# A Helical Minibinder Against YfbV

The most distinctive residue of this site was a proline, set within a helical stretch and surrounded by hydrophobic side chains. It belonged to our target, the bacterial UPF0208 membrane protein YfbV.

The target sequence was: MSMNIFGTKLQQGRHYMTLWPRRPELNSMFPENRVIKATEFALKVIPALAVLSVMLQFQFGELHYWPSVITSVLFLLSLPLQGYYWLGQRADTRLPPSLASWYREINGKMNEQGGRRQLVSQPRYEELADTLKAAFQQLDKSFLYE

The starting binder, 86 residues long, was: DLDFLREIVEELLRRWAGFFSLLRRIRDGEIDLSEDDVYDHLSEIFGGDDDEPVDFLTRLLMRIARRNPELFAALLEAVKEIEAAQ

Computed backbone of the complex, before any changes:
């Protein structure tokens, strides 16, 4: 049961990574770009570090103690999954009132320019991410300053 | 969804195997130990030129090889021991 829920959160996290605008203007307000970059970095680096860890254990450790080798490999491989999981949990989190208000303001501005965006009554970070992505395309940076 | 988890694990295992193969090829002299050659081969395994993870791994390997060549040689010999255990 928890494995199915865990896999769903990982998939939601992957989806959220594709939604989030990779704009440096958002870095002071949101940790998302840092977490996404860390997750992507880990997905490429951790496999190599796992190889090196195994080799060090063969060379300098107790080679014949396979449970230690298996444990360290599983720990290292779990780290990028933790990044996906955090992003999935974040995406499903309701916006605090100030961000929900900002979400509605941005969508309102886009709709005034002829957009047809439908607003969600209780927006989550996932809906905000979609809104921010569209806003950078239609409003450029102006919505951030006013 | 267990299919998505399996996809992630398979991707990680492919990258693990690719990096292991890189170390084996360096040991066998198929790849020169230079920043350019190591970077190029890591880029083939992990994708993208100027990729920050590829650059990190290149610098890590070259730092180990330069600062502790005895450790680097021991790591390359460990590849032989792992292959023999298969």
């Amino acid at each position: 049961m928890s494995m199915n829920i865990f896999g769903t959160k990982l998939q939601q996290g992957r989806h959220y990574m594709t939604l989030w605008p990779r704009r440096p203007e958002l870095n002071s307000m949101f940790p998302e770009n840092r977490v996404i970059k860390a997750t992507e970095f880990a997905l490429k680096v951790i496999p190599a570090l796992a190889v090196l860890s195994v080799m060090l254990q063969f060379q300098f450790g107790e080679l014949h103690y396979w449970p230690s080798v298996i444990t360290s490999v599983l720990f290292l491989l779990s780290l990028p999954l933790q990044g996906y999981y955090w992003l999935g949990q974040r995406a499903d989190t309701r916006l605090p009132p100030s961000l929900a208000s900002w979400y509605r303001e941005i969508n309102g501005k886009m709709n005034e320019q002829g957009g047809r965006r439908q607003l969600v009554s209780q927006p989550r970070y996932e809906e905000l991410a979609d809104t921010l992505k569209a806003a950078f395309q239609q409003l450029d940076k102006s919505f951030l300053y006013e | 969804d267990l299919d998505f988890l399996r996809e992630i694990v398979e991707e990680l295992l492919r990258r693990w195997a690719g990096f292991f193969s890189l170390l084996r090829r360096i040991r066998d002299g198929e790849i020169d130990l230079s920043e350019d050659d190591v970077y190029d081969h890591l880029s083939e395994i992990f994708g993208g030129d100027d990729d920050e993870p590829v650059d990190f791994l290149t610098r890590l390997l070259m730092r180990i090889a330069r600062r502790n060549p005895e450790l680097f040689a021991a790591l390359l010999e460990a590849v032989k021991e792992i292959e023999a255990a298969q």

Every structure and effect here was computed, by modelling the complex and rating its interface, rather than measured. Each design was compared with its parent, the best design up to that point.

## Around the target's proline

The first design combined F56D and L60F in binder helix 3, and computed binding went down sharply. F56 had rested against target F41 and V45, while L60 had only grazed target L49 and L52. The variant could not be placed reliably. A carboxylate probably suited that greasy patch poorly, but the two substitutions were never separated.

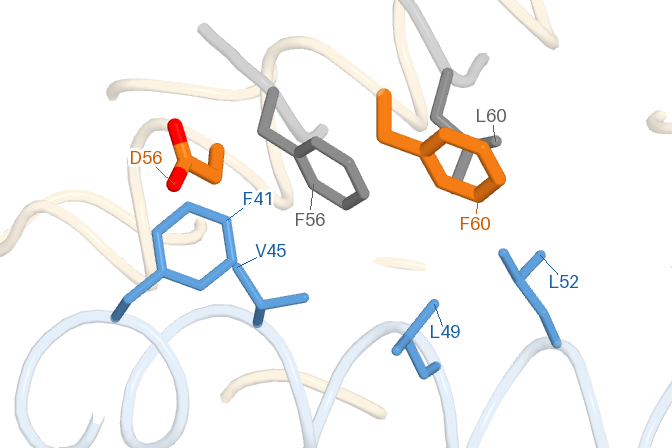
F56D and L60F are overlaid on the parent's pose near target F41, V45, L49 and L52, with old side chains gray, new ones orange and target residues blue. Each close-up shows one of several predicted models, with close polar atoms joined by dashes; the text follows the consensus of the predictions, so the two can differ.

With R15Q, in helix 1, predicted affinity fell steeply. The arginine had lain against the proline, target P47, and hydrogen-bonded to the backbone of target L43. Glutamine, shorter and uncharged, may have lacked the reach, though there was no dependable structure to check.

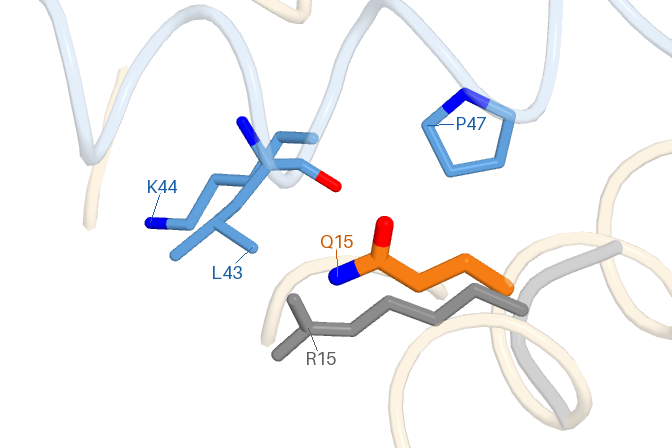
R15Q is shown beside target L43, K44 and P47.

## The binder's amino terminus and helix 4

D1S changed the binder's opening loop, and predicted affinity rose. The aspartate had made a backbone hydrogen bond with target N4; serine's backbone bonded to target G7 and T8 instead. Perhaps a small, neutral residue let the terminus settle more comfortably. This design became the parent.

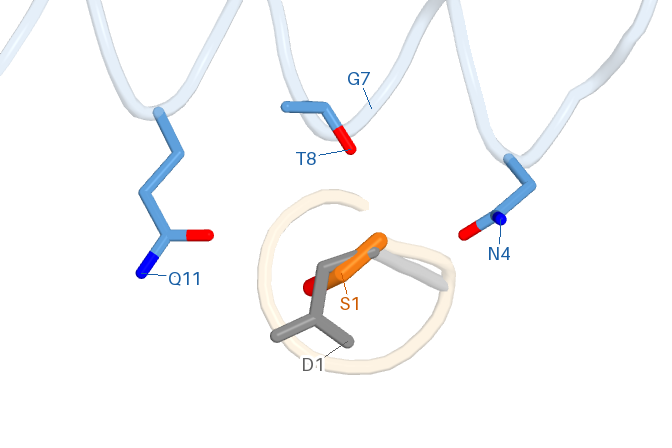
D1S is shown with target N4, G7, T8 and Q11.

Next came I8H in helix 1 with A74Y in helix 4, and computed binding went far down. I8 had nestled against target L81 and Y84, and A74 against target Q59. No trustworthy arrangement emerged. Polarity at the first position or bulk at the second could have been responsible.

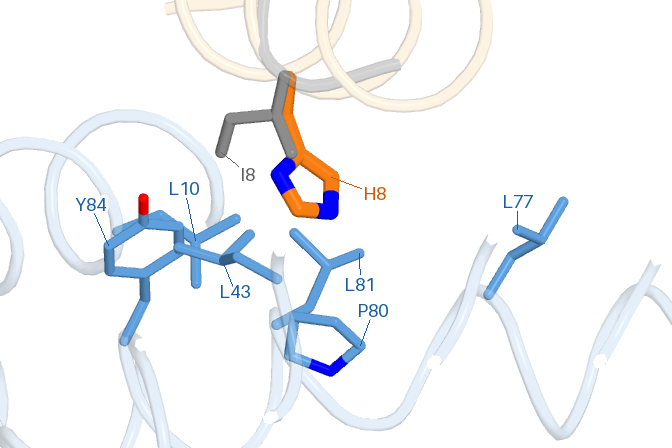
I8H appears among target residues including L10, L81 and Y84.

Pairing E52D in helix 3 with A78S in helix 4 brought a large fall in predicted affinity. E52 had only brushed target F41, whereas A78 had sat against target M55. The variant's placement was uncertain, and those modest contacts did not readily explain so large an effect.

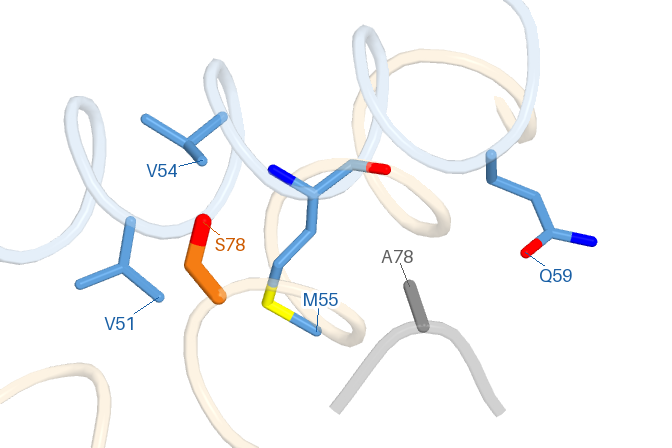
A78S is overlaid on the parent's pose near target V51, V54, M55 and Q59.

## Along helix 1

F19V sent computed binding down a long way. The binder's ring had spanned target A48, V51 and L52, just beyond the proline. With valine, no convincing complex was predicted. It was still hydrophobic, but presumably too short to cover that surface.

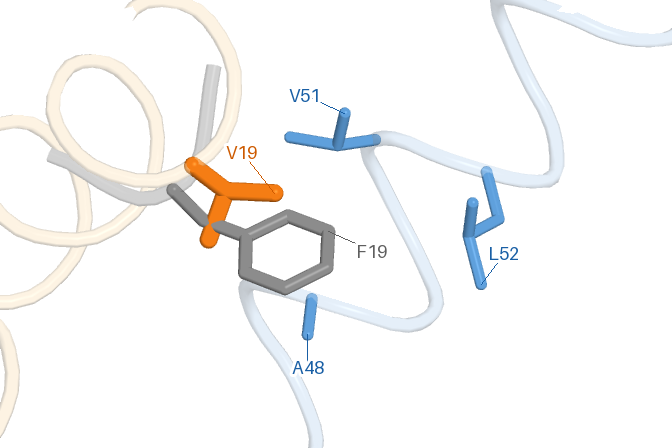
F19V is shown facing target A48, V51 and L52.

Predicted affinity fell heavily with W16P. The tryptophan had leaned on target V51, and the variant found no well-defined position. Proline lacks the amide hydrogen that a helix normally uses, so it may have distorted the binder as well as removing a contact.

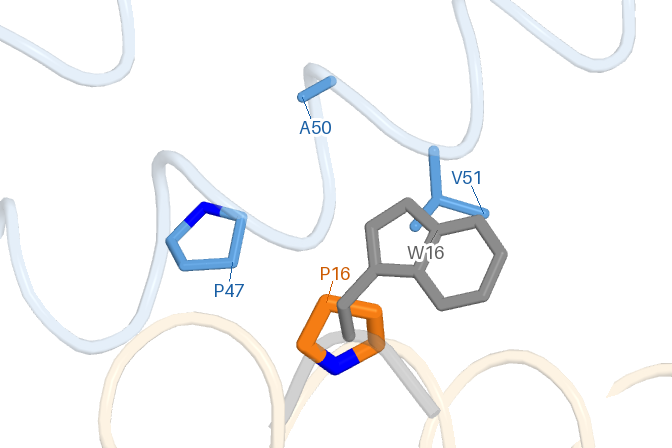
W16P is drawn with target P47, A50 and V51.

One turn earlier came L12F, and computed binding went up substantially. Leucine had touched target L43, P47 and L77. Phenylalanine kept P47 and L77, left L43, and reached I46, A50 and V73. The broad ring apparently bridged the target's helices more fully. Binder F4 also gained contact with target Y84. L12F was carried forward alongside D1S.

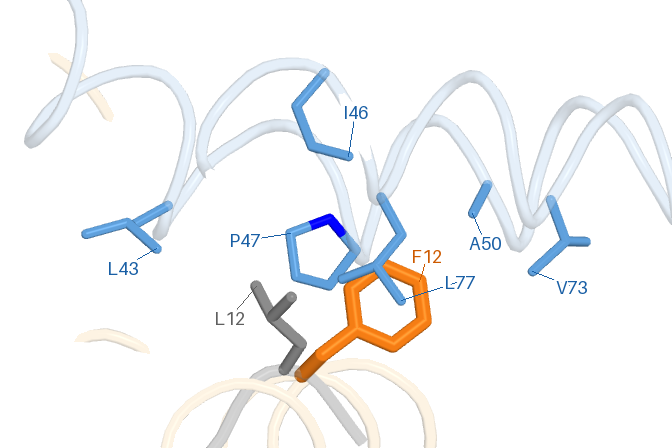
L12F is shown amid target L43, I46, P47, A50, V73 and L77.

With E7M, predicted affinity fell far below the new parent's. The glutamate had formed a salt bridge with target R14, while methionine found no lasting partner. Binder L5 traded target L81 for G7, and binder L2 and F12 lost target M3 and A50, respectively. The charge pair seemed to help hold this end of the helix in place.

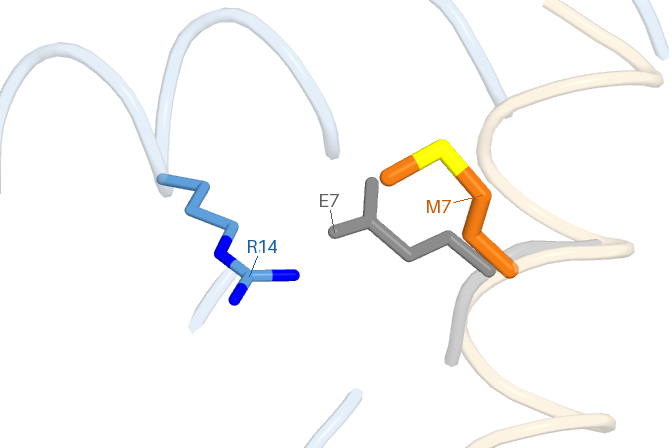
E7M is shown opposite target R14.

## Around target K44 and the central patch

In helix 3, P53F drove computed binding steeply down. The binder's proline had fitted against target F41 and K44, and the variant could not be positioned with confidence. The larger ring may have crowded that spot, or proline's rigidity may have shaped the local backbone.

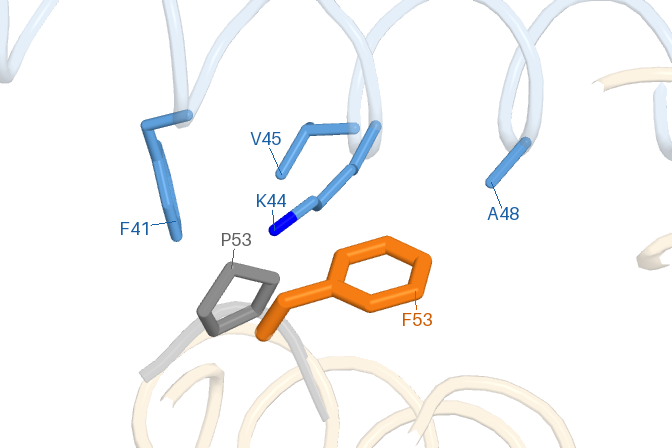
P53F is drawn near target F41, K44, V45 and A48.

The next design joined W16Y in helix 1 to F46W in helix 2, and predicted affinity rose. Tyrosine kept target A50 and V51 but gave up V54. At position 46, tryptophan retained phenylalanine's contact with target K44, reached A48, and hydrogen-bonded to the K44 backbone, which a phenyl ring cannot do.

Elsewhere, binder S1 gained a backbone hydrogen bond to target N4, and binder L5 and F20 picked up target L10 and V51, respectively. Binder R15 lost its bond to target L43 and its contact with K44, so neither appeared indispensable. The credit could not be divided between the substitutions, and both entered the parent.

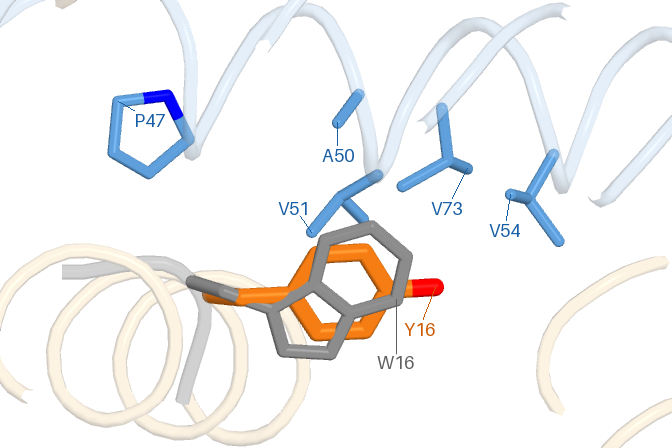
W16Y is shown with target P47, A50, V51, V54 and V73.

## The two ends of the interface

A78Q, in helix 4, left computed binding essentially unchanged. Alanine had touched target M55; glutamine instead met F58 and Q59, hydrogen-bonding to the latter. Binder F20 meanwhile lost target V51. Gains and losses may have cancelled, and the parent kept its alanine.

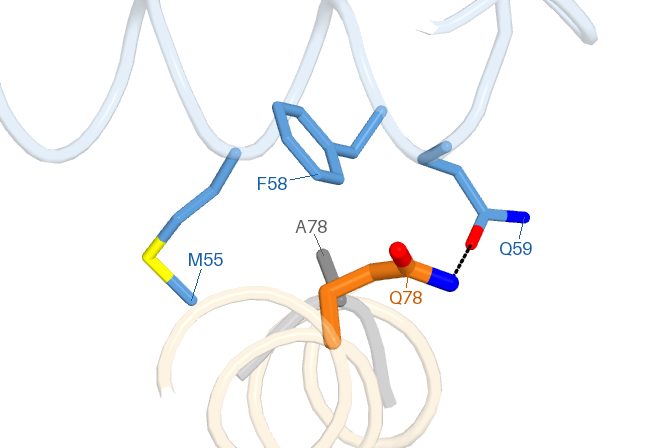
A78Q appears beside target M55, F58 and Q59.

At the opposite end, S1Y with L5N made predicted affinity fall sharply. In the parent, S1 had hydrogen-bonded to target N4 and Q11, and L5 had lain against target L10 and L81. Both replacements merely skimmed Q11, and binder F4 lost target L10, Q11 and Y84. The terminus appeared to loosen, though neither substitution could be blamed alone.

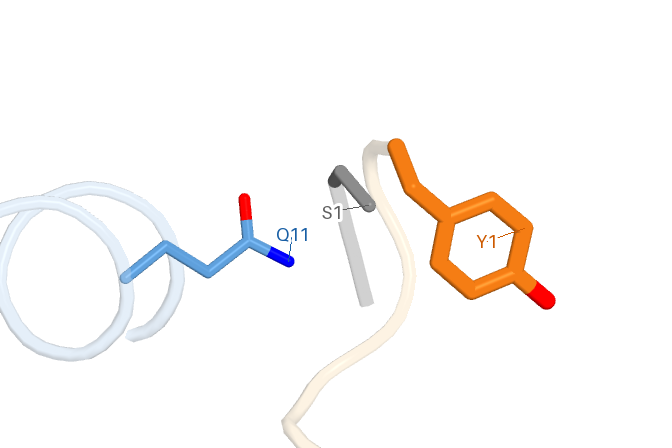
S1Y is shown near target Q11, with the parent overlaid on the variant's pose.

## The hydrophobic surfaces at target P47 and M55

Back in helix 1, computed binding went down greatly with F12W. Tryptophan kept target P47 and L77 but exchanged I46, A50 and V73 for L43, P80 and L81. Binder S1 lost its hydrogen bonds, and F20 lost target V51. The bigger ring probably could not fit where phenylalanine had.

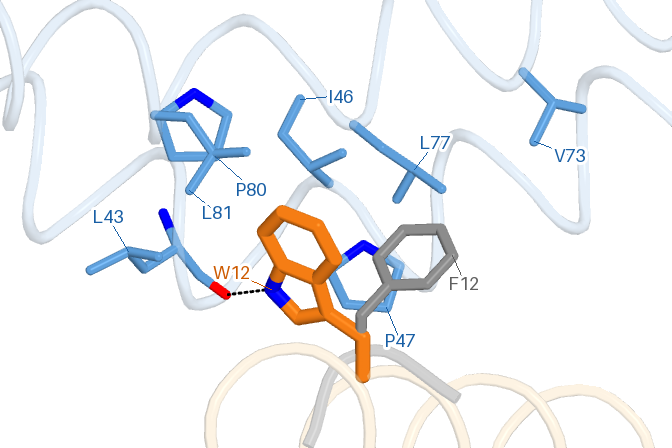
F12W is drawn among target L43, I46, P47, V73, L77, P80 and L81.

At the same position, F12Q produced a large fall in predicted affinity. Glutamine touched only target L43 and P47, abandoning I46, A50, V73 and L77. Binder L5 lost target L10, and the S1 backbone bond moved from target N4 to G7. Taken with leucine and tryptophan, this suggested a pocket selective for both hydrophobicity and shape.

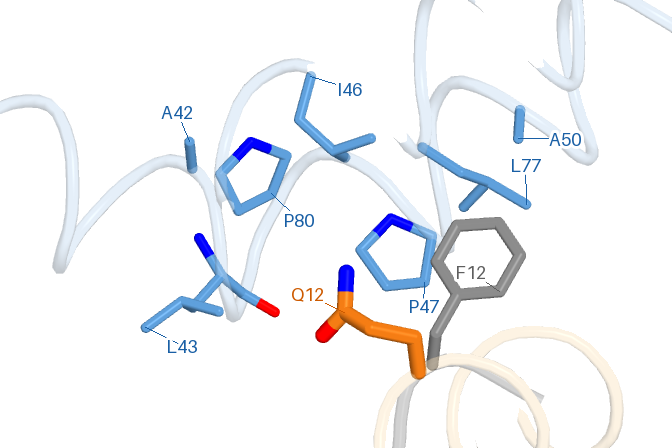
F12Q is shown with target residues including L43, I46, P47, A50 and L77.

For V79W, in helix 4, computed binding went far down. Valine and tryptophan both contacted target M55, and the only other change was the distant S1 backbone bond shifting from target N4 to G7. The contacts did not explain this result.

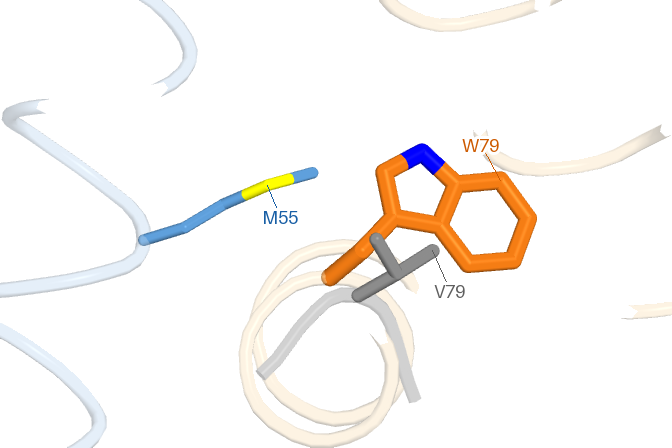
V79W is shown against target M55.

## The whole interface

The best design overall carried D1S, L12F, W16Y and F46W. Its predicted affinity stood far above the starting binder's, and its interface was modelled with confidence.

Its sequence was: SLDFLREIVEEFLRRYAGFFSLLRRIRDGEIDLSEDDVYDHLSEIWGGDDDEPVDFLTRLLMRIARRNPELFAALLEAVKEIEAAQ

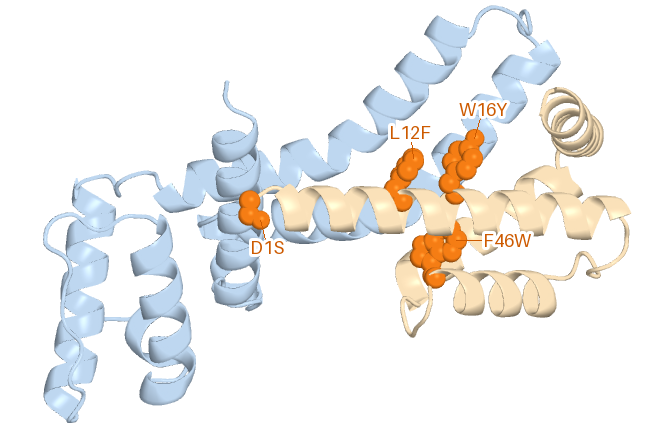
The final complex shows the target in pale blue and the binder in pale orange, with the D1S, L12F, W16Y and F46W side chains as orange spheres.

So what did this target want from a binder? The predictions favored a hydrophobic face on helix 1, with phenylalanine at position 12 beside target P47 and another at 19 over target A48, V51 and L52. They favored tyrosine at 16 together with tryptophan at 46, which bonded to the backbone of target K44. Around that core, they preferred serine at 1, glutamate at 7 opposite target R14, arginine at 15 and proline at 53. Binder L5, I8 and F56 supplied further hydrophobic contacts, although each was changed only alongside another residue.

The predictions argued against proline at 16, a small side chain at 19, removing the charge at 7, or a polar residue at 12. Nor did they reward bulk for its own sake: tryptophan at 12 or 79 and phenylalanine at 53 all sent computed binding far down.